Engineer: The target is a bacterial DNA-binding protein, and the design is a 79-residue minibinder.

Target sequence: MDPNELISQAEAARIRKVTKQAIAKLVKSGRLRSISVGGHILIYRVDVENFQPKKAGRKKKDTIDDKN

Starting design: EFIEDLPVPELEQELQYAIEDKIQIAAIIARYIELDRAGAISRAEYEWIMRLFRKYFKRAKENIKELKELIKKKKAQQQ

Folding the sequences together gives this model.
Amino acid sequence: MDPNELISQAEAARIRKVTKQAIAKLVKSGRLRSISVGGHILIYRVDVENFQPKKAGRKKKDTIDDKN
Amino acid sequence: EFIEDLPVPELEQELQYAIEDKIQIAAIIARYIELDRAGAISRAEYEWIMRLFRKYFKRAKENIKELKELIKKKKAQQQ
């Protein structure tokens, strides 16, 4: 498997058997890295396949920055 | 969390998102066809993008079909 293979959020949702909205939330929070290709947000397949669901030790505090 | 466990209203929302995703992918494909015809991108870039987004378009269509079938199944079970 190419470690740099890019997939859509819809494909990520299919692989994980979750909603696309669940994947979009992970991307938005920074829990899945993303890249823009042709103005479209894609994610790495390897990150989707290796993603570990959030555990108690991973709080959202790291992703909330006051930049907004 | 798992898509098969969602109630019908939430599945219908997911179907709407899937339809919007397909429309967005189609728009990207159409845009790159136009850019290639105008000579605004290299042939190599065009072929790279099209290989990627044609695959995503196919997957988007399959996702819509699967969601529609799941919704129909759940509605029948509620009868």

How does it sit?

Analyst: Every structure and effect here is predicted, and none rests on binding measurements. The binder's opening loop lies along target K17. Its first helix runs past target T19, K20, Q21, G38 and H40. The second covers target V37 and L42 and reaches the stretch from E5 to E11.

Engineer: Take the first trial: D21L and W48F in the binder.

Analyst: It underperforms in silico, with no reliable pose from which to read new contacts. In the first helix, D21 forms a salt bridge with target K20, which leucine cannot do. In the second, W48 rests on target V37, and phenylalanine offers less surface. Either could matter.

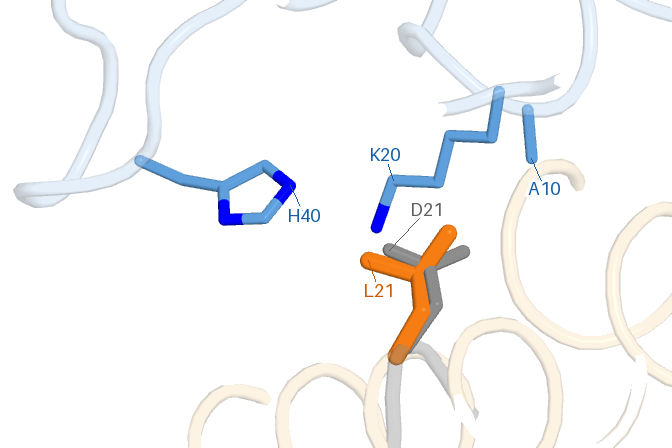
D21L overlaid on the earlier pose, with the old side chain gray, the new one orange, and target A10, K20 and H40 blue. Throughout, dashed lines are the polar contacts of just the one model drawn; a bond that most other predictions lack is treated as absent in the text.

Engineer: What about E14D, D21I, Q24A and R59L?

Analyst: These score below the working design, still the original, and the pose is uncertain. E14 hydrogen-bonds to the backbone of target K20, perhaps beyond aspartate's reach. Q24 only grazes target H40, but D21I and R59L remove the charges that pair with target K20 and E11.

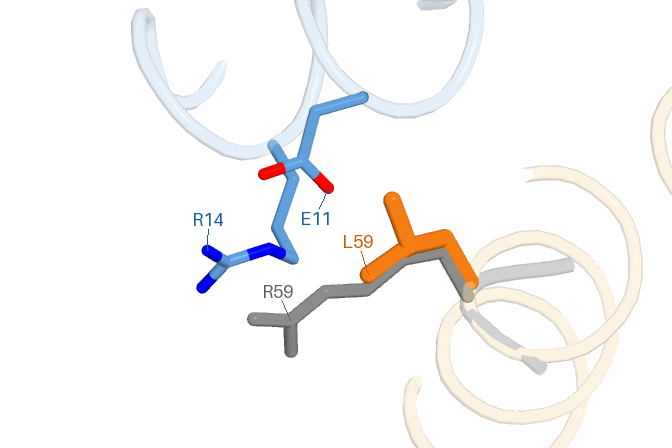
R59L overlaid on the earlier pose, near target E11 and R14.

Engineer: Q24L with L52Y?

Analyst: The calculation disfavors the pair and cannot place it confidently. L52, in the second helix, lies against target L42. Both replacements add bulk, but the old contacts don't explain the result.

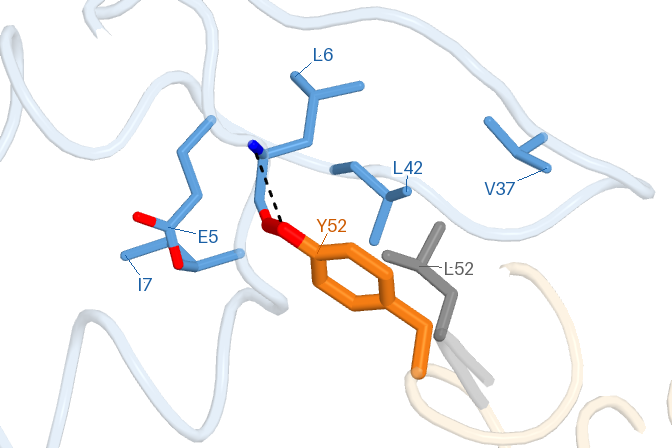
L52Y with target E5, L6, I7, V37 and L42.

Engineer: L6F, I49N, K55E and Y56F?

Analyst: The modelled interface deteriorates, leaving no dependable pose. Binder L6 and I49 only skim target T19 and V37. K55E turns a salt bridge with target E5 into possible repulsion, while Y56F removes the hydroxyl that can bond to the backbone of target L6.

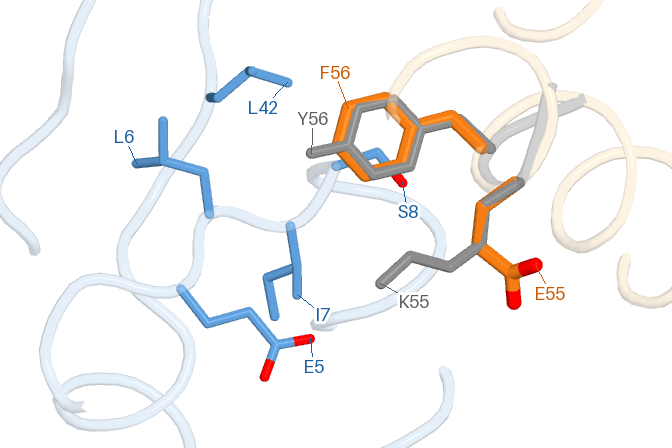
Y56F and K55E overlaid on the earlier pose, beside target E5, L6, I7, S8 and L42.

Engineer: E14D, D21E, L52T and F53L?

Analyst: Predicted binding is weaker, and the placement is unclear. D21E keeps its charge but lengthens, while E14D shortens. L52T and F53L shrink the cover over target L42, V37 and H40, which may loosen hydrophobic packing.

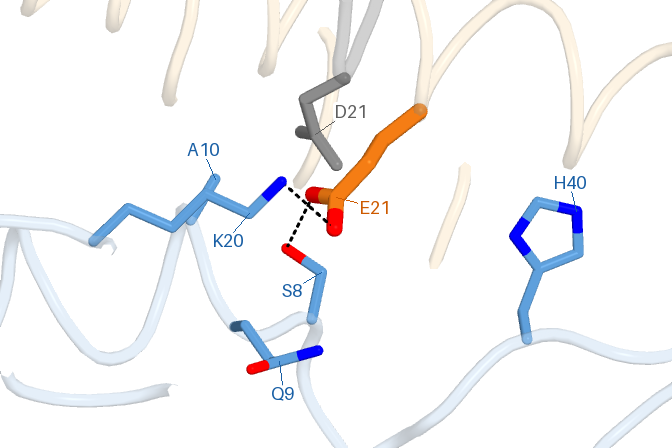
D21E with target S8, Q9, A10, K20 and H40.

Engineer: I3E, Y17T, D21W and W48I?

Analyst: This set underperforms in silico and finds no convincing pose. It removes the rings lying on target Q21 and V37, along with the acid facing target K20. I3 bonds to target K17 through its backbone, so the effect of glutamate there is harder to judge.

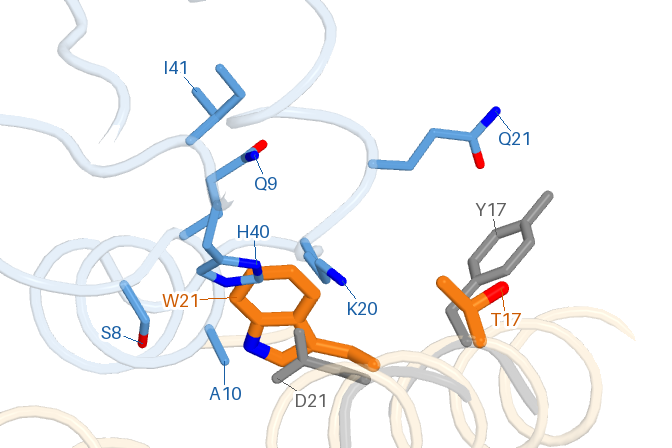
D21W and Y17T overlaid on the earlier pose, near target S8, A10, K20, Q21 and H40.

Engineer: F2Q, I3W, E14L and D21W?

Analyst: They score below the working design, without a trustworthy pose. F2's ring against target K17 goes, and I3 becomes much bulkier. Hydrophobic residues also replace the acids near target K20, a plausible mismatch for lysine.

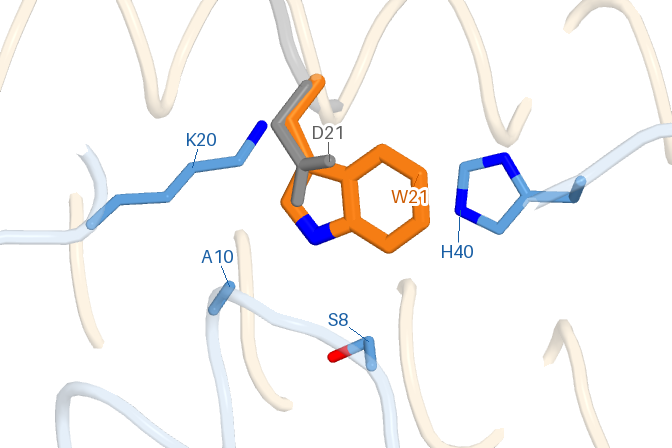
D21W overlaid on the earlier pose, beside target S8, A10, K20 and H40.

Engineer: F2W and Y17K?

Analyst: The modelled interface deteriorates, and its geometry is unresolved. Tryptophan enlarges the ring at target K17. Lysine replaces Y17's flat face against target Q21 with a flexible, charged chain, possibly a poorer fit.

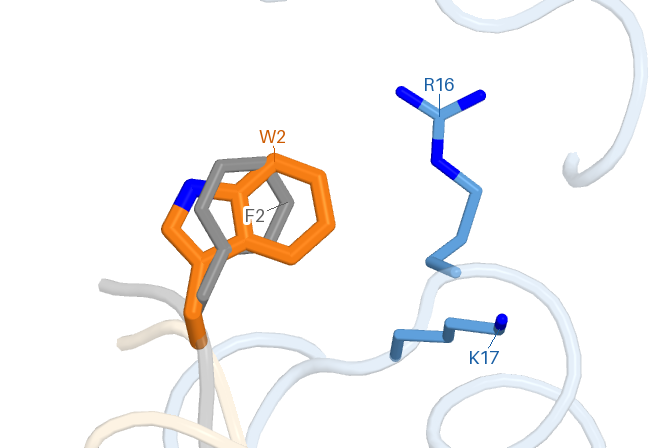
F2W beside target R16 and K17.

Engineer: E1Q, F2V, L6D and L52E?

Analyst: The calculation disfavors them and settles on no pose. The loop changes trim F2 and alter light contacts around target T19. L52E puts a charge where leucine meets target L42, which could be costly to bury.

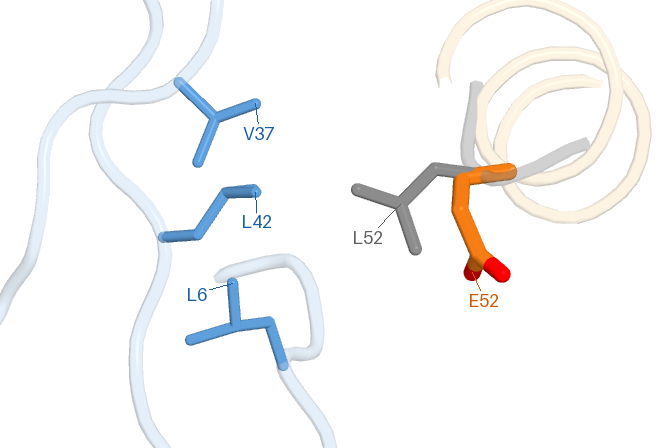
L52E overlaid on the earlier pose, near target L6, V37 and L42.

Engineer: F53R and R59Y?

Analyst: The pair is predicted to bind more weakly, with its position in doubt. Arginine may suit target V37 and H40 less well than phenylalanine does, and tyrosine gives up the salt bridge with target E11.

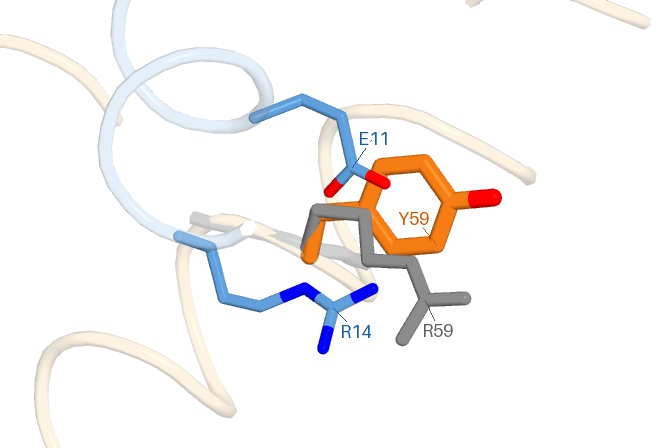
R59Y overlaid on the earlier pose, facing target E11 and R14.

Engineer: I3Q, Y17S, F53H and R59D?

Analyst: This variant scores below the working design and has no reliable pose. Hydrophobic surface is lost in the loop and at the contacts with target Q21, V37 and H40. The charge facing target E11 also reverses, so the cause can't be singled out.

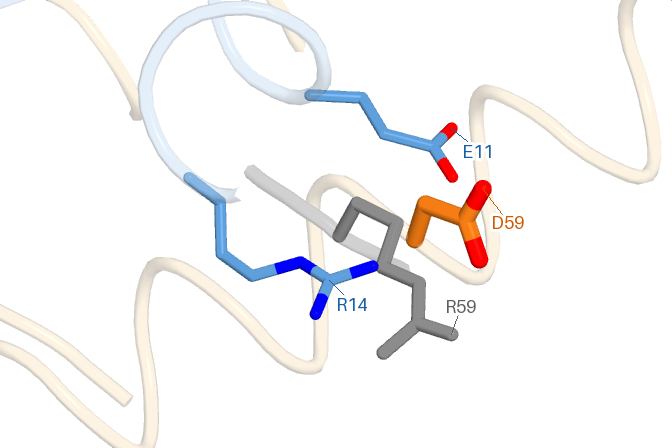
R59D with target E11 and R14.

Engineer: E14K and R59F?

Analyst: They underperform in silico, again with uncertain placement. E14K swaps a hydrogen-bond acceptor for a positive charge near target K20, which might repel it. R59F removes the charge pairing with target E11.

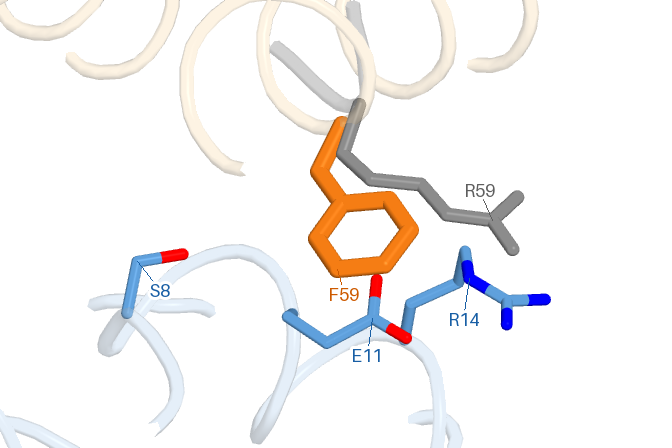
R59F overlaid on the earlier pose, near target S8, E11 and R14.

Engineer: Y32M and L52Q?

Analyst: The modelled interface deteriorates, and no pose is credible. Y32, in the first helix, lies over target G38, where the absence of a side chain lets a ring come close. That ring goes, and the contact with target L42 turns polar.

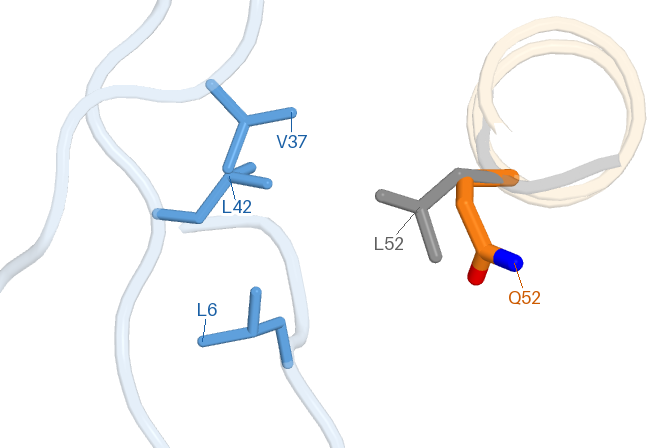
L52Q overlaid on the earlier pose, beside target L6, V37 and L42.

Engineer: Q13M, E14Q, L52Y and Y56M?

Analyst: They score about level, so the working design stays. Position 13 has no steady contact either way. Q14 still touches target T19, but hydrogen-bonds to target Q21 instead of K20. Y52 reaches target L6 as well as L42. M56 meets target S8, H40 and L42, losing the backbone bond to target L6. Gains and losses may cancel, and tyrosine at 52 appears tolerable in this setting.

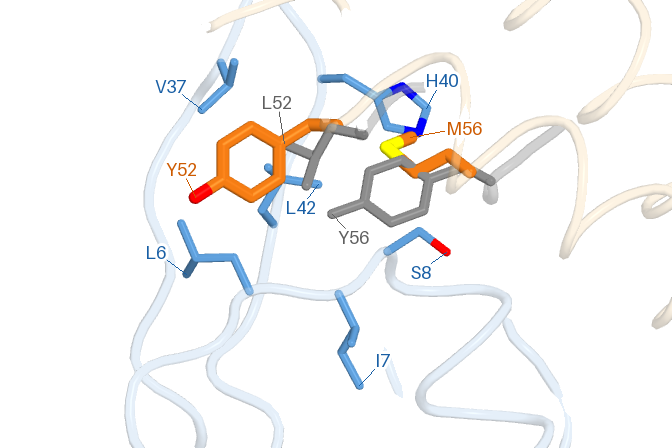
Y56M and L52Y with target L6, I7, S8, V37, H40 and L42.

Engineer: F2P and E14Q?

Analyst: The modelled interface holds roughly steady, and neither change is kept. Proline only brushes target K17, while Q14 again bonds to target Q21. Binder R31 gains a hydrogen bond to the backbone of target G38. F2's ring seems dispensable here.

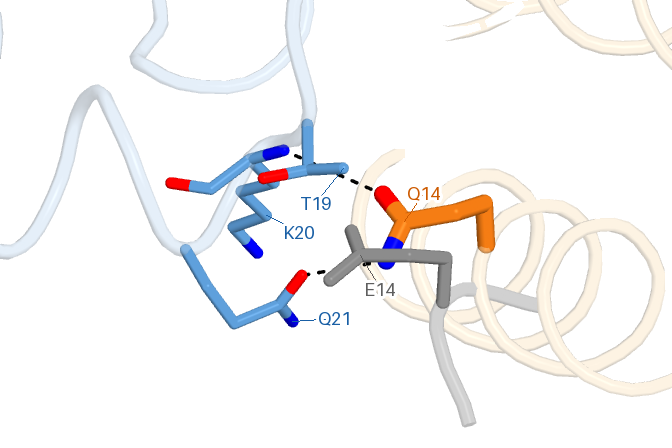
E14Q with target T19, K20 and Q21.

Engineer: P7S, E14Q, E34R and R59E?

Analyst: This set outperforms in silico and becomes the working design. Positions 7 and 34 make no steady target contact before or after. Q14 bonds to target Q21, and binder E1 gains a backbone hydrogen bond with target T19. E59 still touches target E11, but trades a salt bridge for like charges. It also removes R59's positive charge near target R14, which may compensate. No single change can take the credit.

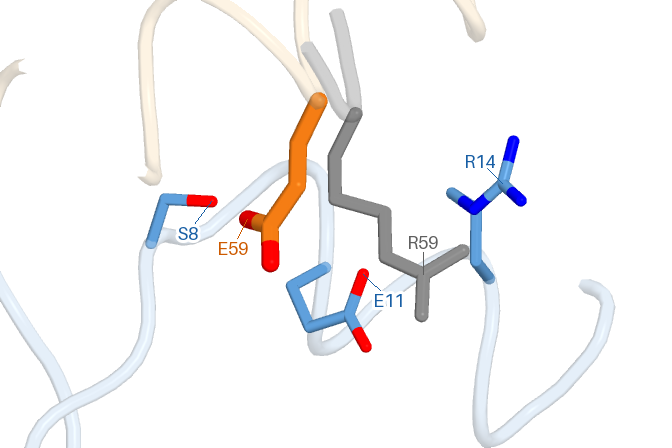
R59E with target S8, E11 and R14.

Engineer: On that design, E1K, R31S, F53Y and E66D?

Analyst: The calculation disfavors them, and the pose becomes unreliable. Shorter side chains may miss R31's bond to target G38 and the salt bridge that E66 now makes with target R14. F53Y adds a hydroxyl near target V37 and H40, and E1K reverses a charge beside target T19.

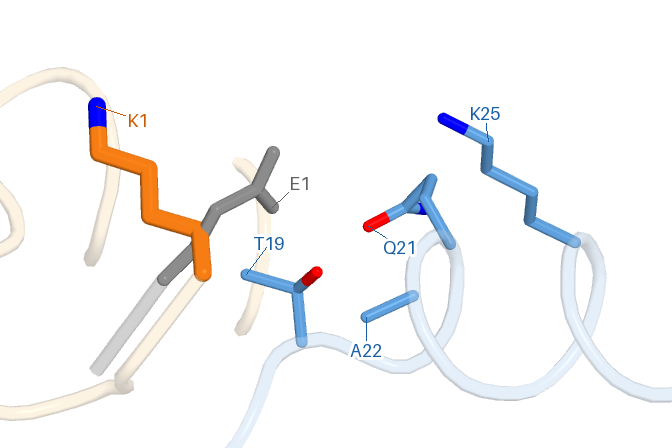
E1K with target T19, Q21, A22 and K25.

Engineer: I3L and I28T?

Analyst: The pair is predicted to bind far more tightly, and both carry forward. L3 keeps the backbone bond to target K17 and now nestles against target K17, V18 and T19, suggesting that leucine's branching fits better. T28, in the first helix, stays against target H40 and adds a hydrogen bond to it, as its hydroxyl allows. Binder E66 also settles against target R14. The two changes' shares can't be separated.

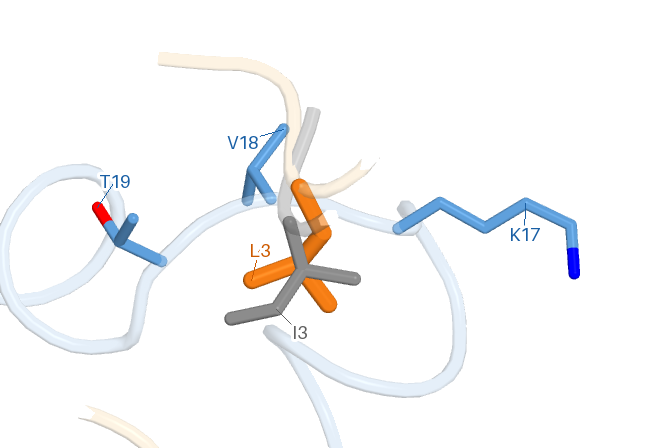
I3L with target K17, V18 and T19.

Engineer: Q14L and E59L?

Analyst: The modelled interface deteriorates sharply, so both are dropped. L14 loses hold of target T19 and Q21, and L59 hardly reaches target E11. Although F2 regains contact with target K17, the backbone bonds from E1 and L3 disappear, as does L3's packing against that lysine. Q14 may help hold the loop in place, though position 59 changes too.

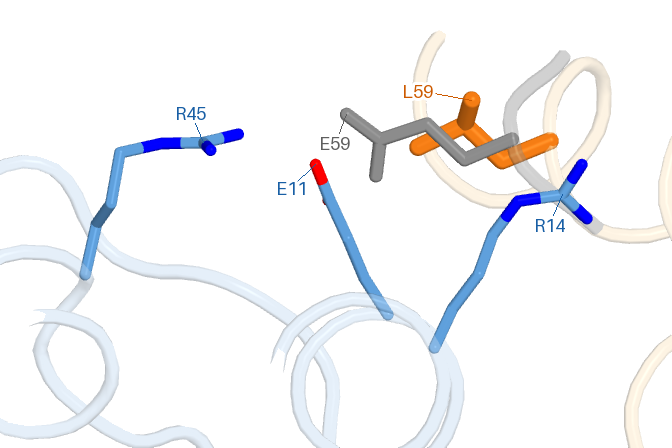
E59L with target E11, R14 and R45.

Engineer: Which design is best overall?

Analyst: The one carrying I3L, P7S, E14Q, I28T, E34R and R59E. It scores far above the start, with a confidently predicted interface.

Final design: EFLEDLSVPELEQQLQYAIEDKIQIAATIARYIRLDRAGAISRAEYEWIMRLFRKYFKEAKENIKELKELIKKKKAQQQ

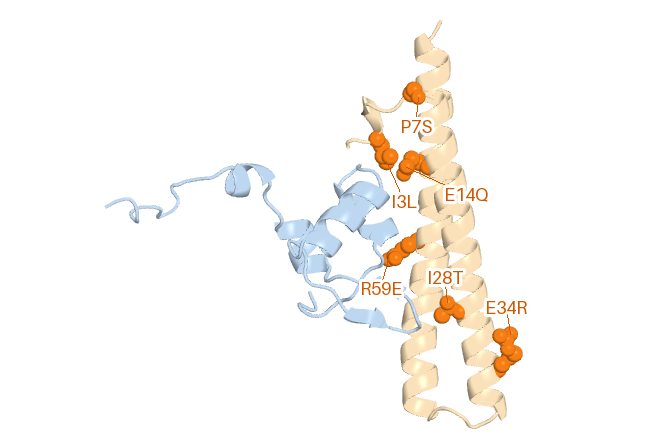
The final complex, target pale blue and binder pale orange, with side chains that differ from the start as orange spheres.

Engineer: What does this target want from a binder?

Analyst: The predictions favor a loop with backbone bonds to target K17 and T19, and leucine at 3 for packing. Along the first helix, they favor polar partners: Q14 for target Q21, D21 for target K20, T28 for target H40 and R31 for the backbone of target G38. Aromatic Y17, Y32, W48, F53 and Y56 cover target Q21, G38, V37, H40 and L42. K55 and E66 pair with target E5 and R14, while position 59 can carry glutamate despite target E11.

They disfavor variants that replace D21 or F53, put leucine, lysine or aspartate at 14, or put threonine, glutamine or glutamate at 52. Those changes all come alongside others, so treat each as a caution rather than a rule.